# Fitting a nanobody to the RNase P protein

How does a binder grip a surface that mixes positive charge, polar amides and exposed hydrophobic groups? Charges need counterparts, amides need hydrogen-bond partners, and nonpolar patches need a close fit, all within a small area. This is the problem posed by our target, the protein component of ribonuclease P from Pseudomonadota, at a site made of helices, strands and adjoining loops.

The target sequence: MQRLTKHQRIRTRPEYGRVFNQSKKIHSPHFTLLVHWTMQDQPARLGLIISKKAAPKAVDRNRIKRLVRESFRRQKSLKAADYVVVAKPSVKQLTNQQVLTCLQHLWQRI

The starting nanobody: QVQLVESGGGLVQAGGSLRLSCGASGTILSELTVGWYRQASGKQRELVASIDLDGKTYYADSVKGRFTISRDNAKNTVYLQMNSLKPEDTAVYYCKAYLFKRDDYKQYWGQGTQVTVSS

Predicted complex (target, then binder):
């Protein structure tokens, strides 16, 4: 199964609000990563902001979402935190491999 | 057009109190995550307090026990009650709101209100 479990997802608007208010921001050319540290006994969780400005076509937004989720799932040692990945408009021009490479570098800068 | 407008700032002696208000037009504050930020001269803007859609609050350690954030949905207003003010609380205070939509977000800032705490 290639999906994240419910415990690995940021699910609600209040949860997103807390991350946006209380986060370390890591900026890169194609993504911004917001990191909100949580209690050490909680799982790392992922939220996505991939807007129509970032990718006008729904098929592209779904592609980017799947790649971000896959990249997150591959990380074996992320600290307990809520992570929000915000895509920038430049992401729509990237291949799958370029997206995964950018995300790998982004995770390494936490 | 969404506008956030802060009011209630001013000059106050140390130990005193002020109540800041953040009013909104063009939006409904009960549908937003709202926070108060402050920026002292020469420093970065910092989060002071926030209130989420469920009414859960957060406070920076420097203001816990002295400041209280609240929301009045009938008046479409968020308040910051500031008690036991100290000179280090001197700053421009900003109201900020986030609206989260499907796969997107918008953010809004007020223009700020000055709070000056004299010794």
């Amino acid at each position: 199964m290639q999906r994240l479990t419910k415990h690995q997802r940021i699910r609600t608007r209040p949860e997103y609000g807390r991350v946006f208010n209380q986060s370390k921001k890591i900026h890169s050319p194609h993504f911004t990563l917001l990191v909100h540290w949580t209690m050490q006994d909680q799982p790392a969780r992922l939220g996505l902001i991939i807007s129509k400005k970032a990718a006008p076509k729904a098929v592209d937004r779904n592609r980017i979402k799947r790649l971000v989720r896959e990249s997150f799932r591959r990380q074996k040692s992320l600290k307990a935190a809520d992570y929000v990945v915000v895509a920038k408009p430049s992401v729509k021009q990237l291949t799958n491999q370029q997206v995964l490479t950018c995300l790998q570098h982004l995770w390494q800068r936490i | 057009q969404v506008q956030l407008v802060e009011s209630g700032g001013g000059l106050v002696q140390a130990g005193g109190s002020l109540r800041l208000s953040c009013g909104a037009s063009g939006t409904i504050l009960s549908e937003l995550t709202v926070g108060w930020y402050r920026q002292a001269s020469g420093k970065q803007r910092e989060l002071v307090a926030s209130i989420d859609l469920d009414g859960k609050t957060y406070y920076a350690d420097s203001v816990k026990g002295r400041f209280t954030i609240s929301r009045d949905n009938a008046k479409n207003t968020v308040y910051l009650q500031m008690n036991s003010l100290k000179p280090e609380d001197t700053a421009v205070y900003y109201c900020k709101a986030y609206l989260f939509k499907r796969d997107d977000y918008k953010q809004y800032w007020g223009q700020g209100t000055q709070v000056t705490v004299s010794s």

Every structure and effect we discuss comes from a predictive model, and no binding has been measured. Residues are numbered sequentially along each chain, with no antibody numbering scheme. Each mutant is built on, and compared with, the best design so far, which we call the template. Substitutions are always in the nanobody.

## CDR3 and its neighbors across helix and strand

We begin with F100I. The CDR3 phenylalanine lies against R13, Y16, G17 and F20 of the target helix. This mutant is predicted to bind more tightly, and it becomes the template. Isoleucine touches the same residues, although nanobody D52 loses its packing against target P14. The patch seems to need hydrophobic contact without requiring a ring, and the compact, branched side chain may simply fit better.

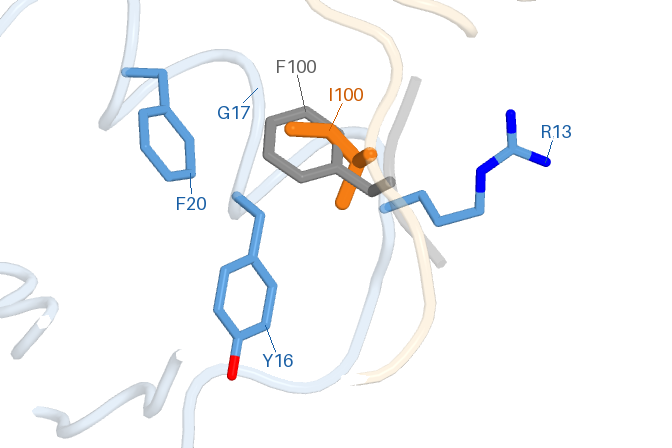
F100I beside target R13, Y16, G17 and F20, with the old side chain gray, the new one orange and target residues blue. The close-ups each come from a single predicted structure, whose polar contacts are dashed; the discussion ignores those that don't recur across predictions.

Next comes L53A+D54N+D104F. In CDR2, L53 rests on target R13 and P14, and D54 on P14; in CDR3, D104 meets target S51. The calculation strongly disfavors the combination and finds no reliable docking arrangement. A hydrophobic contact is trimmed and negative charge is removed opposite a basic target, but we cannot separate these effects.

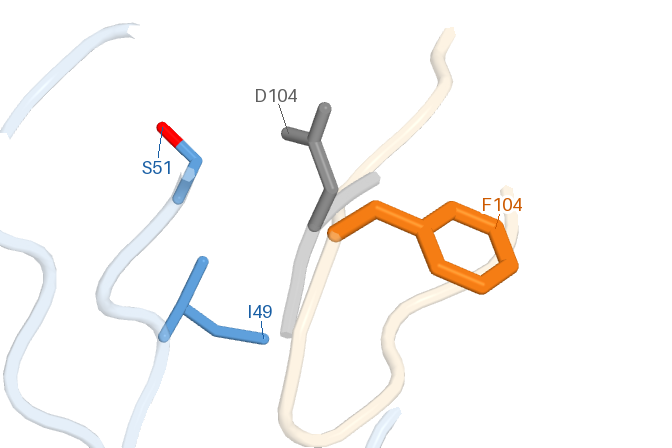
D104F laid onto the template's pose, near target I49 and S51.

R102D reverses the charge of a CDR3 residue that makes no lasting contact with the target. It is predicted to diminish binding sharply, and the model can no longer place the nanobody with confidence. The contacts do not explain this, though an effect on loop shape is possible.

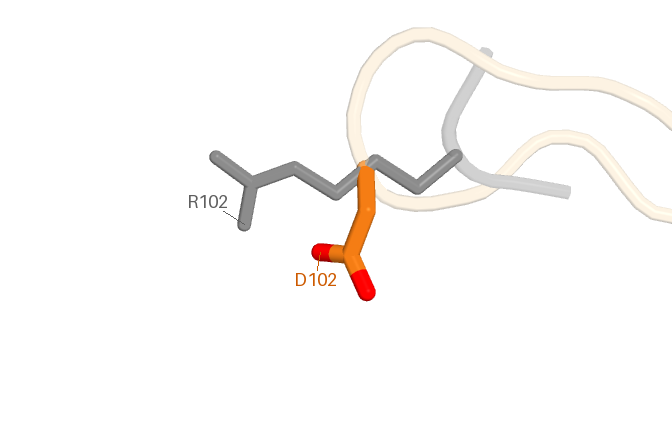
R102D, with no target residue near enough to be drawn.

What about Y105L? In this template, the tyrosine leans on target F20. The mutant is predicted to bind far more weakly, with no dependable pose. Leucine is hydrophobic too, so hydrophobicity alone appears insufficient; the reach or flat face of the ring may matter.

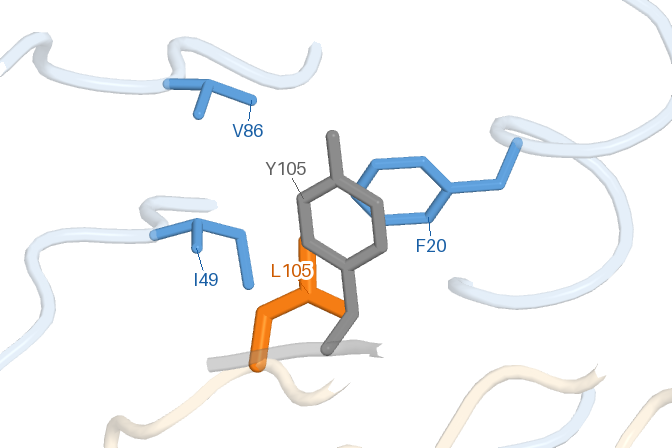
Y105L with target F20, I49 and V86.

D104Q changes only the aspartate that sits against target S51. The calculation heavily disfavors it, leaving the binding mode unresolved. Glutamine is longer and neutral, so we might infer a need for a short acidic side chain, although the contact with serine does not itself explain that.

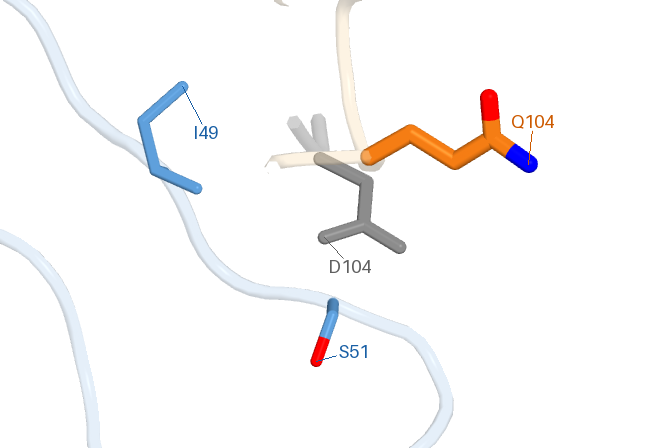
D104Q near target I49 and S51.

Now take V34A+Y98R+I100P. V34 only grazes target N21. Y98 packs against target F20 and N21 and hydrogen-bonds to the F20 backbone, while I100 covers the helical patch from R13 to F20. The predicted loss of binding is large, and no convincing complex emerges. Arginine brings positive charge toward a basic protein and proline restricts the loop, but neither can be singled out.

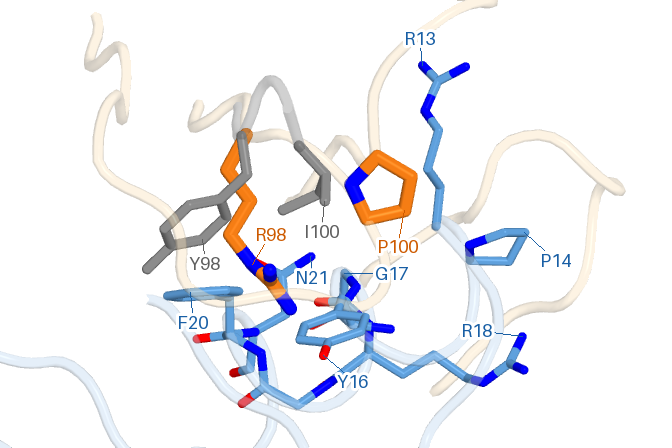
I100P and Y98R laid onto the template's pose, along target residues R13 to N21.

Y98Q alters just the tyrosine that contacts target F20 and N21. This mutant is predicted to bind much more weakly, and its placement is uncertain. Glutamine can donate a hydrogen bond, but presumably cannot reproduce the geometry of tyrosine in this template.

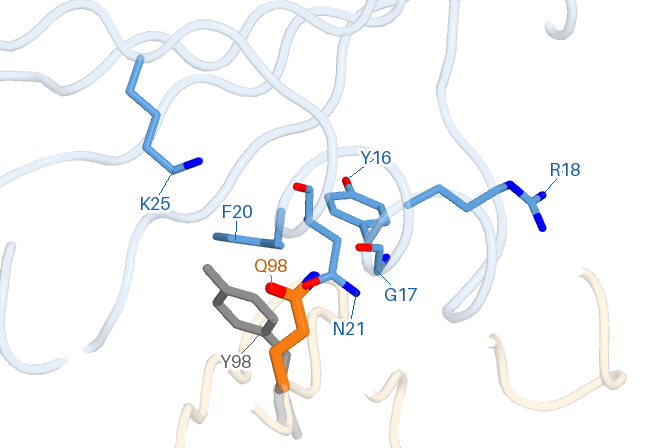
Y98Q laid onto the template's pose, near target F20, N21 and K25.

Y98F keeps that ring and removes the hydroxyl, the likely donor to the target F20 backbone. It is strongly disfavored by the calculation, again without a trustworthy pose. We infer that, in these surroundings, a ring is a poor choice unless it also supplies the hydrogen bond.

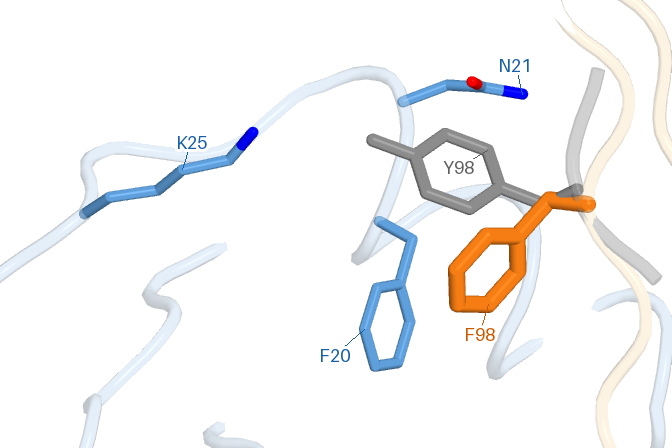
Y98F with target F20, N21 and K25.

With Y105I we return to the other tyrosine touching target F20. The substitution is predicted to diminish binding greatly, and the model settles on no clear arrangement. Isoleucine thus fares like leucine, which supports a preference for the broader tyrosine side chain.

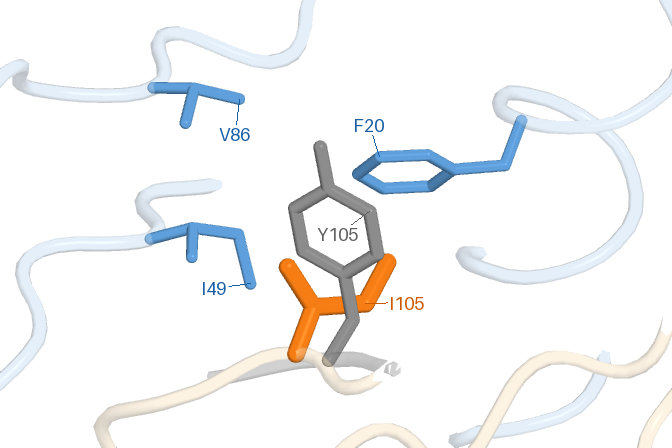
Y105I with target F20, I49 and V86.

## Around target R18, N21 and Q22

S50F replaces a small CDR2 residue that touches target N21. It is predicted to boost binding, so the template now carries F100I+S50F. The ring spreads across target R18, N21 and Q22. Nanobody T33 gains a hydrogen bond to N21, Y58 shifts its contact from Q22 to R18, and K56 no longer sits close to the like-charged R18. Broader coverage and less repulsion probably both help.

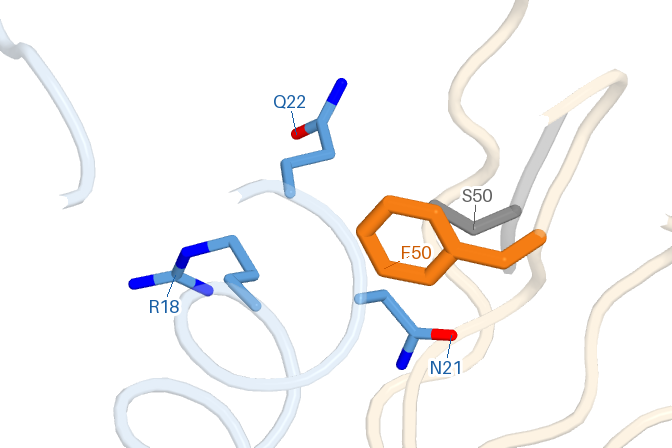
S50F beside target R18, N21 and Q22.

Consider T33R+D54E+Y98F. T33 lies on target G17 and bonds to N21, D54 touches target P14, and Y98 bonds to the target F20 backbone. The mutant is predicted to bind far more weakly, and no pose is credible. Y98F was already disfavored alone in the previous template, and arginine may crowd the helix at G17, but the individual costs here are unknown.

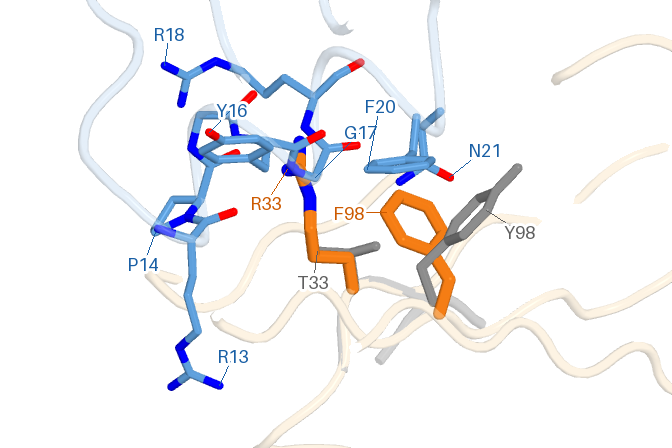
Y98F and T33R laid onto the template's pose, along target residues R13 to N21.

Y98V puts a small, branched residue in place of the tyrosine spanning target F20 and N21. The calculation disfavors it, and the template stays. Valine still touches F20, while nanobody K96 takes over the hydrogen bond to its backbone. However, K96 also lies near target K25, and that repulsion, with the lost packing on N21, may account for the cost.

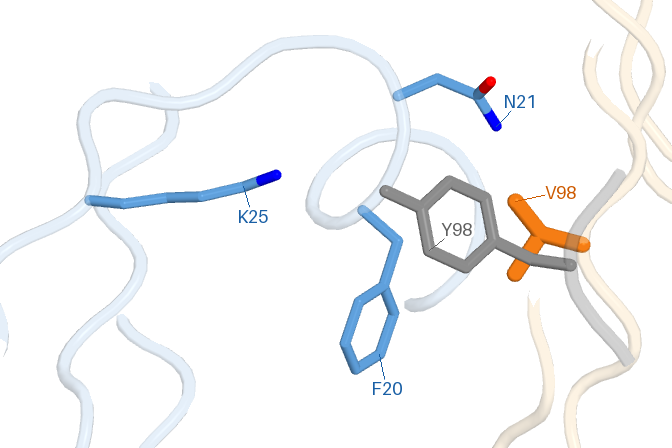
Y98V with target F20, N21 and K25.

Next is E31I+F50S+D52Y. E31 just brushes target R13, F50 covers target R18, N21 and Q22, and D52 forms a salt bridge with R18. This mutant is predicted to bind more tightly and becomes the template, with serine restored at position 50.

Y52 now lies across target G17, R18 and N21 and hydrogen-bonds to Q22. S50 bonds to N21 as T33 gives up its bond, and I31 makes no persistent contact. Nanobody L47 moves from Q22 to N21, and Y58 returns from R18 to Q22. In effect, the ring has moved from position 50 to 52. Its packing and hydrogen bond plausibly outweigh the lost salt bridge, although the gain belongs to the set as a whole.

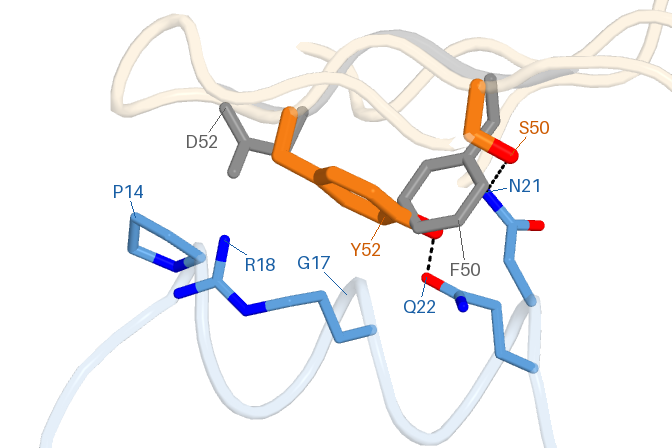
D52Y and F50S beside target P14, G17, R18, N21 and Q22.

Y52P+L53F+Y105R changes that new tyrosine, the leucine on target R13 and P14, and the tyrosine that now touches target F20 and I49. It is predicted to diminish binding severely, leaving no well-defined complex. Removing both tyrosines probably costs packing, and proline may distort CDR2, but the causes are entangled.

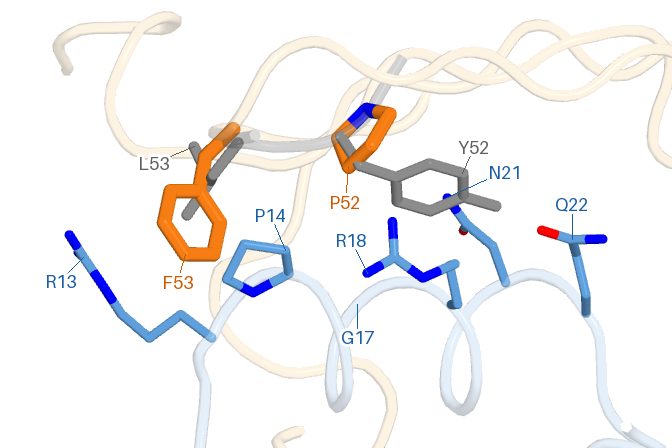
L53F and Y52P laid onto the template's pose, near target R13, P14, G17, R18, N21 and Q22.

T33S removes a methyl group from the CDR1 residue resting on target G17. The mutant is predicted to bind much more weakly, and the model loses confidence in its position. Because glycine has no side chain, the threonine methyl may fill a space against the helix that serine leaves empty.

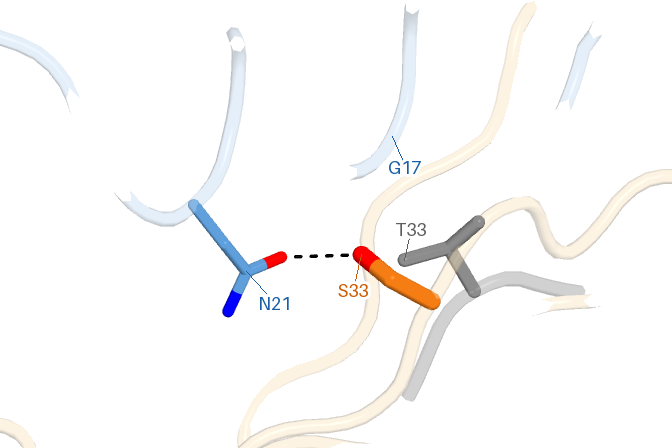
T33S near target G17 and N21.

## CDR3 from target F20 to the S51 loop

We now make Y98V in the current template, where the tyrosine still contacts target F20 and N21 and bonds to the F20 backbone. This time the substitution is favored by the calculation, and it is carried forward. Valine touches F20, nanobody K96 hydrogen-bonds to both the F20 backbone and N21, and I100 regains contact with target R13. The close approach of K96 to target K25 is absent. The changes made since the earlier attempt may let lysine take over the polar role of tyrosine without that penalty.

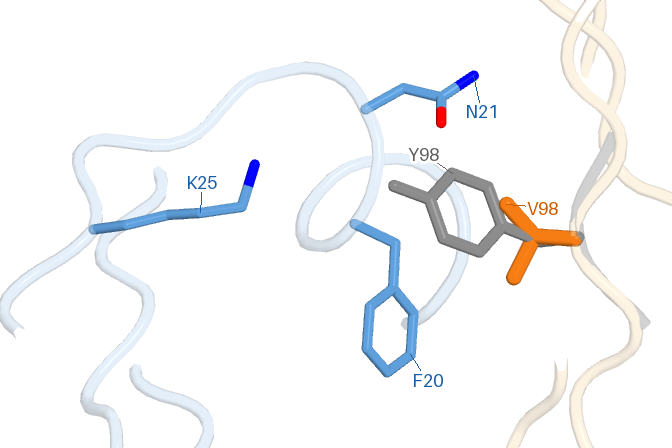
Y98V in the Y52 template, with target F20, N21 and K25.

L53K+Y58K+D103P spans CDR2 and CDR3. L53 touches target R13 and P14, and Y58 touches target Q22. D103 pairs backbone to backbone with target S51 and forms a salt bridge with target K65. The calculation strongly disfavors this mutant and yields no secure pose. Proline lacks both a backbone NH and an acidic group, and the lysines face an already positive surface; any of these could contribute.

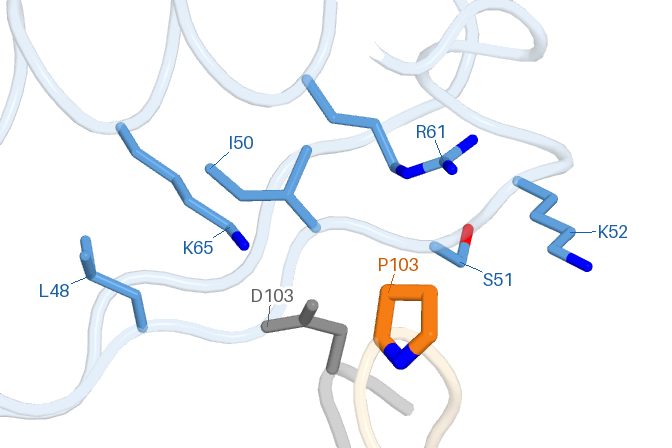
D103P near target I50, S51, K52 and K65.

Y105P replaces the tyrosine lying against target F20 and I49. It is predicted to bind far more weakly. Proline still touches both residues, but nanobody D103 loses its salt bridge to K65, and D104 its contact with S51. Position 105 therefore seems to help hold the neighboring loop in place, as well as providing contacts of its own.

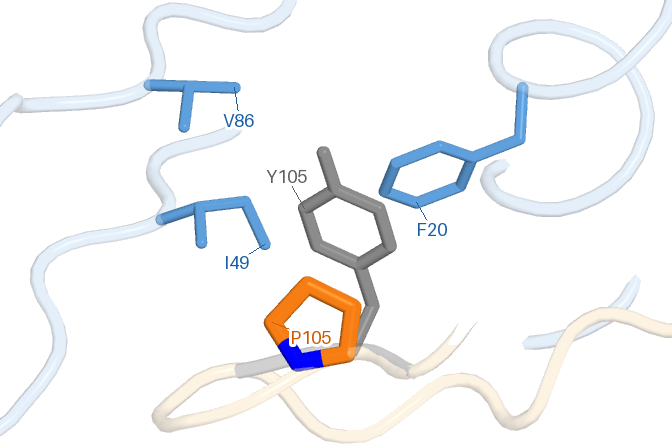
Y105P with target F20, I49 and V86.

## The interface as a whole

The best design is E31I+D52Y+Y98V+F100I. It is predicted to bind far more tightly than the starting nanobody, with a confidently modelled interface.

Its sequence: QVQLVESGGGLVQAGGSLRLSCGASGTILSILTVGWYRQASGKQRELVASIYLDGKTYYADSVKGRFTISRDNAKNTVYLQMNSLKPEDTAVYYCKAVLIKRDDYKQYWGQGTQVTVSS

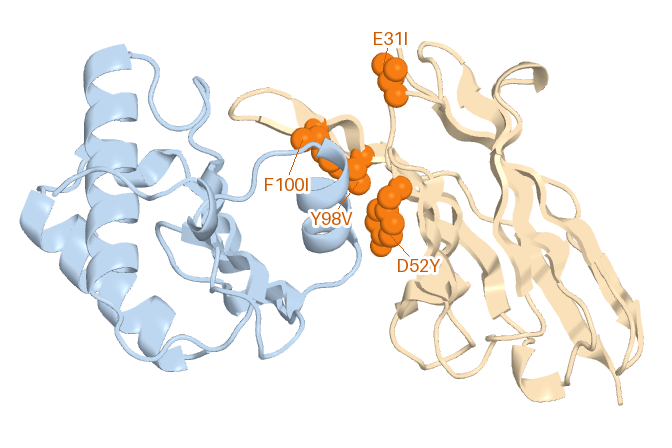
The final complex, with the target pale blue, the nanobody pale orange and side chains that differ from the start as orange spheres.

So what does this target want? Along its helix, the predictions favor close-fitting nanobody side chains: threonine at 33 against G17, and isoleucine at 100 against R13, Y16 and F20. Nanobody L53 covers R13 and P14, while D54 supplies a salt bridge to R18.

Around target N21 and Q22, they favor an aromatic ring supported by hydrogen bonds. Nanobody Y52 packs on G17 and R18 and bonds to Q22, Y58 rests on Q22, and Y37, S50 and K96 bond to N21. The target F20 backbone appears to need a donor, either Y98 or, in suitable surroundings, K96 beside a small valine at 98.

Toward the target's strand and loop, the predictions favor keeping nanobody D103 for S51 and K65, D104 for S51, and Y105 for F20 and I49. They argue against shrinking T33, reversing the charge of R102, putting glutamine at 104, or replacing Y105 with an aliphatic residue or proline. They also suggest keeping lysines away from the target's positive charges, although nanobody K106 remains near target K53. And as Y98V shows, a substitution has to be judged in the template that will carry it.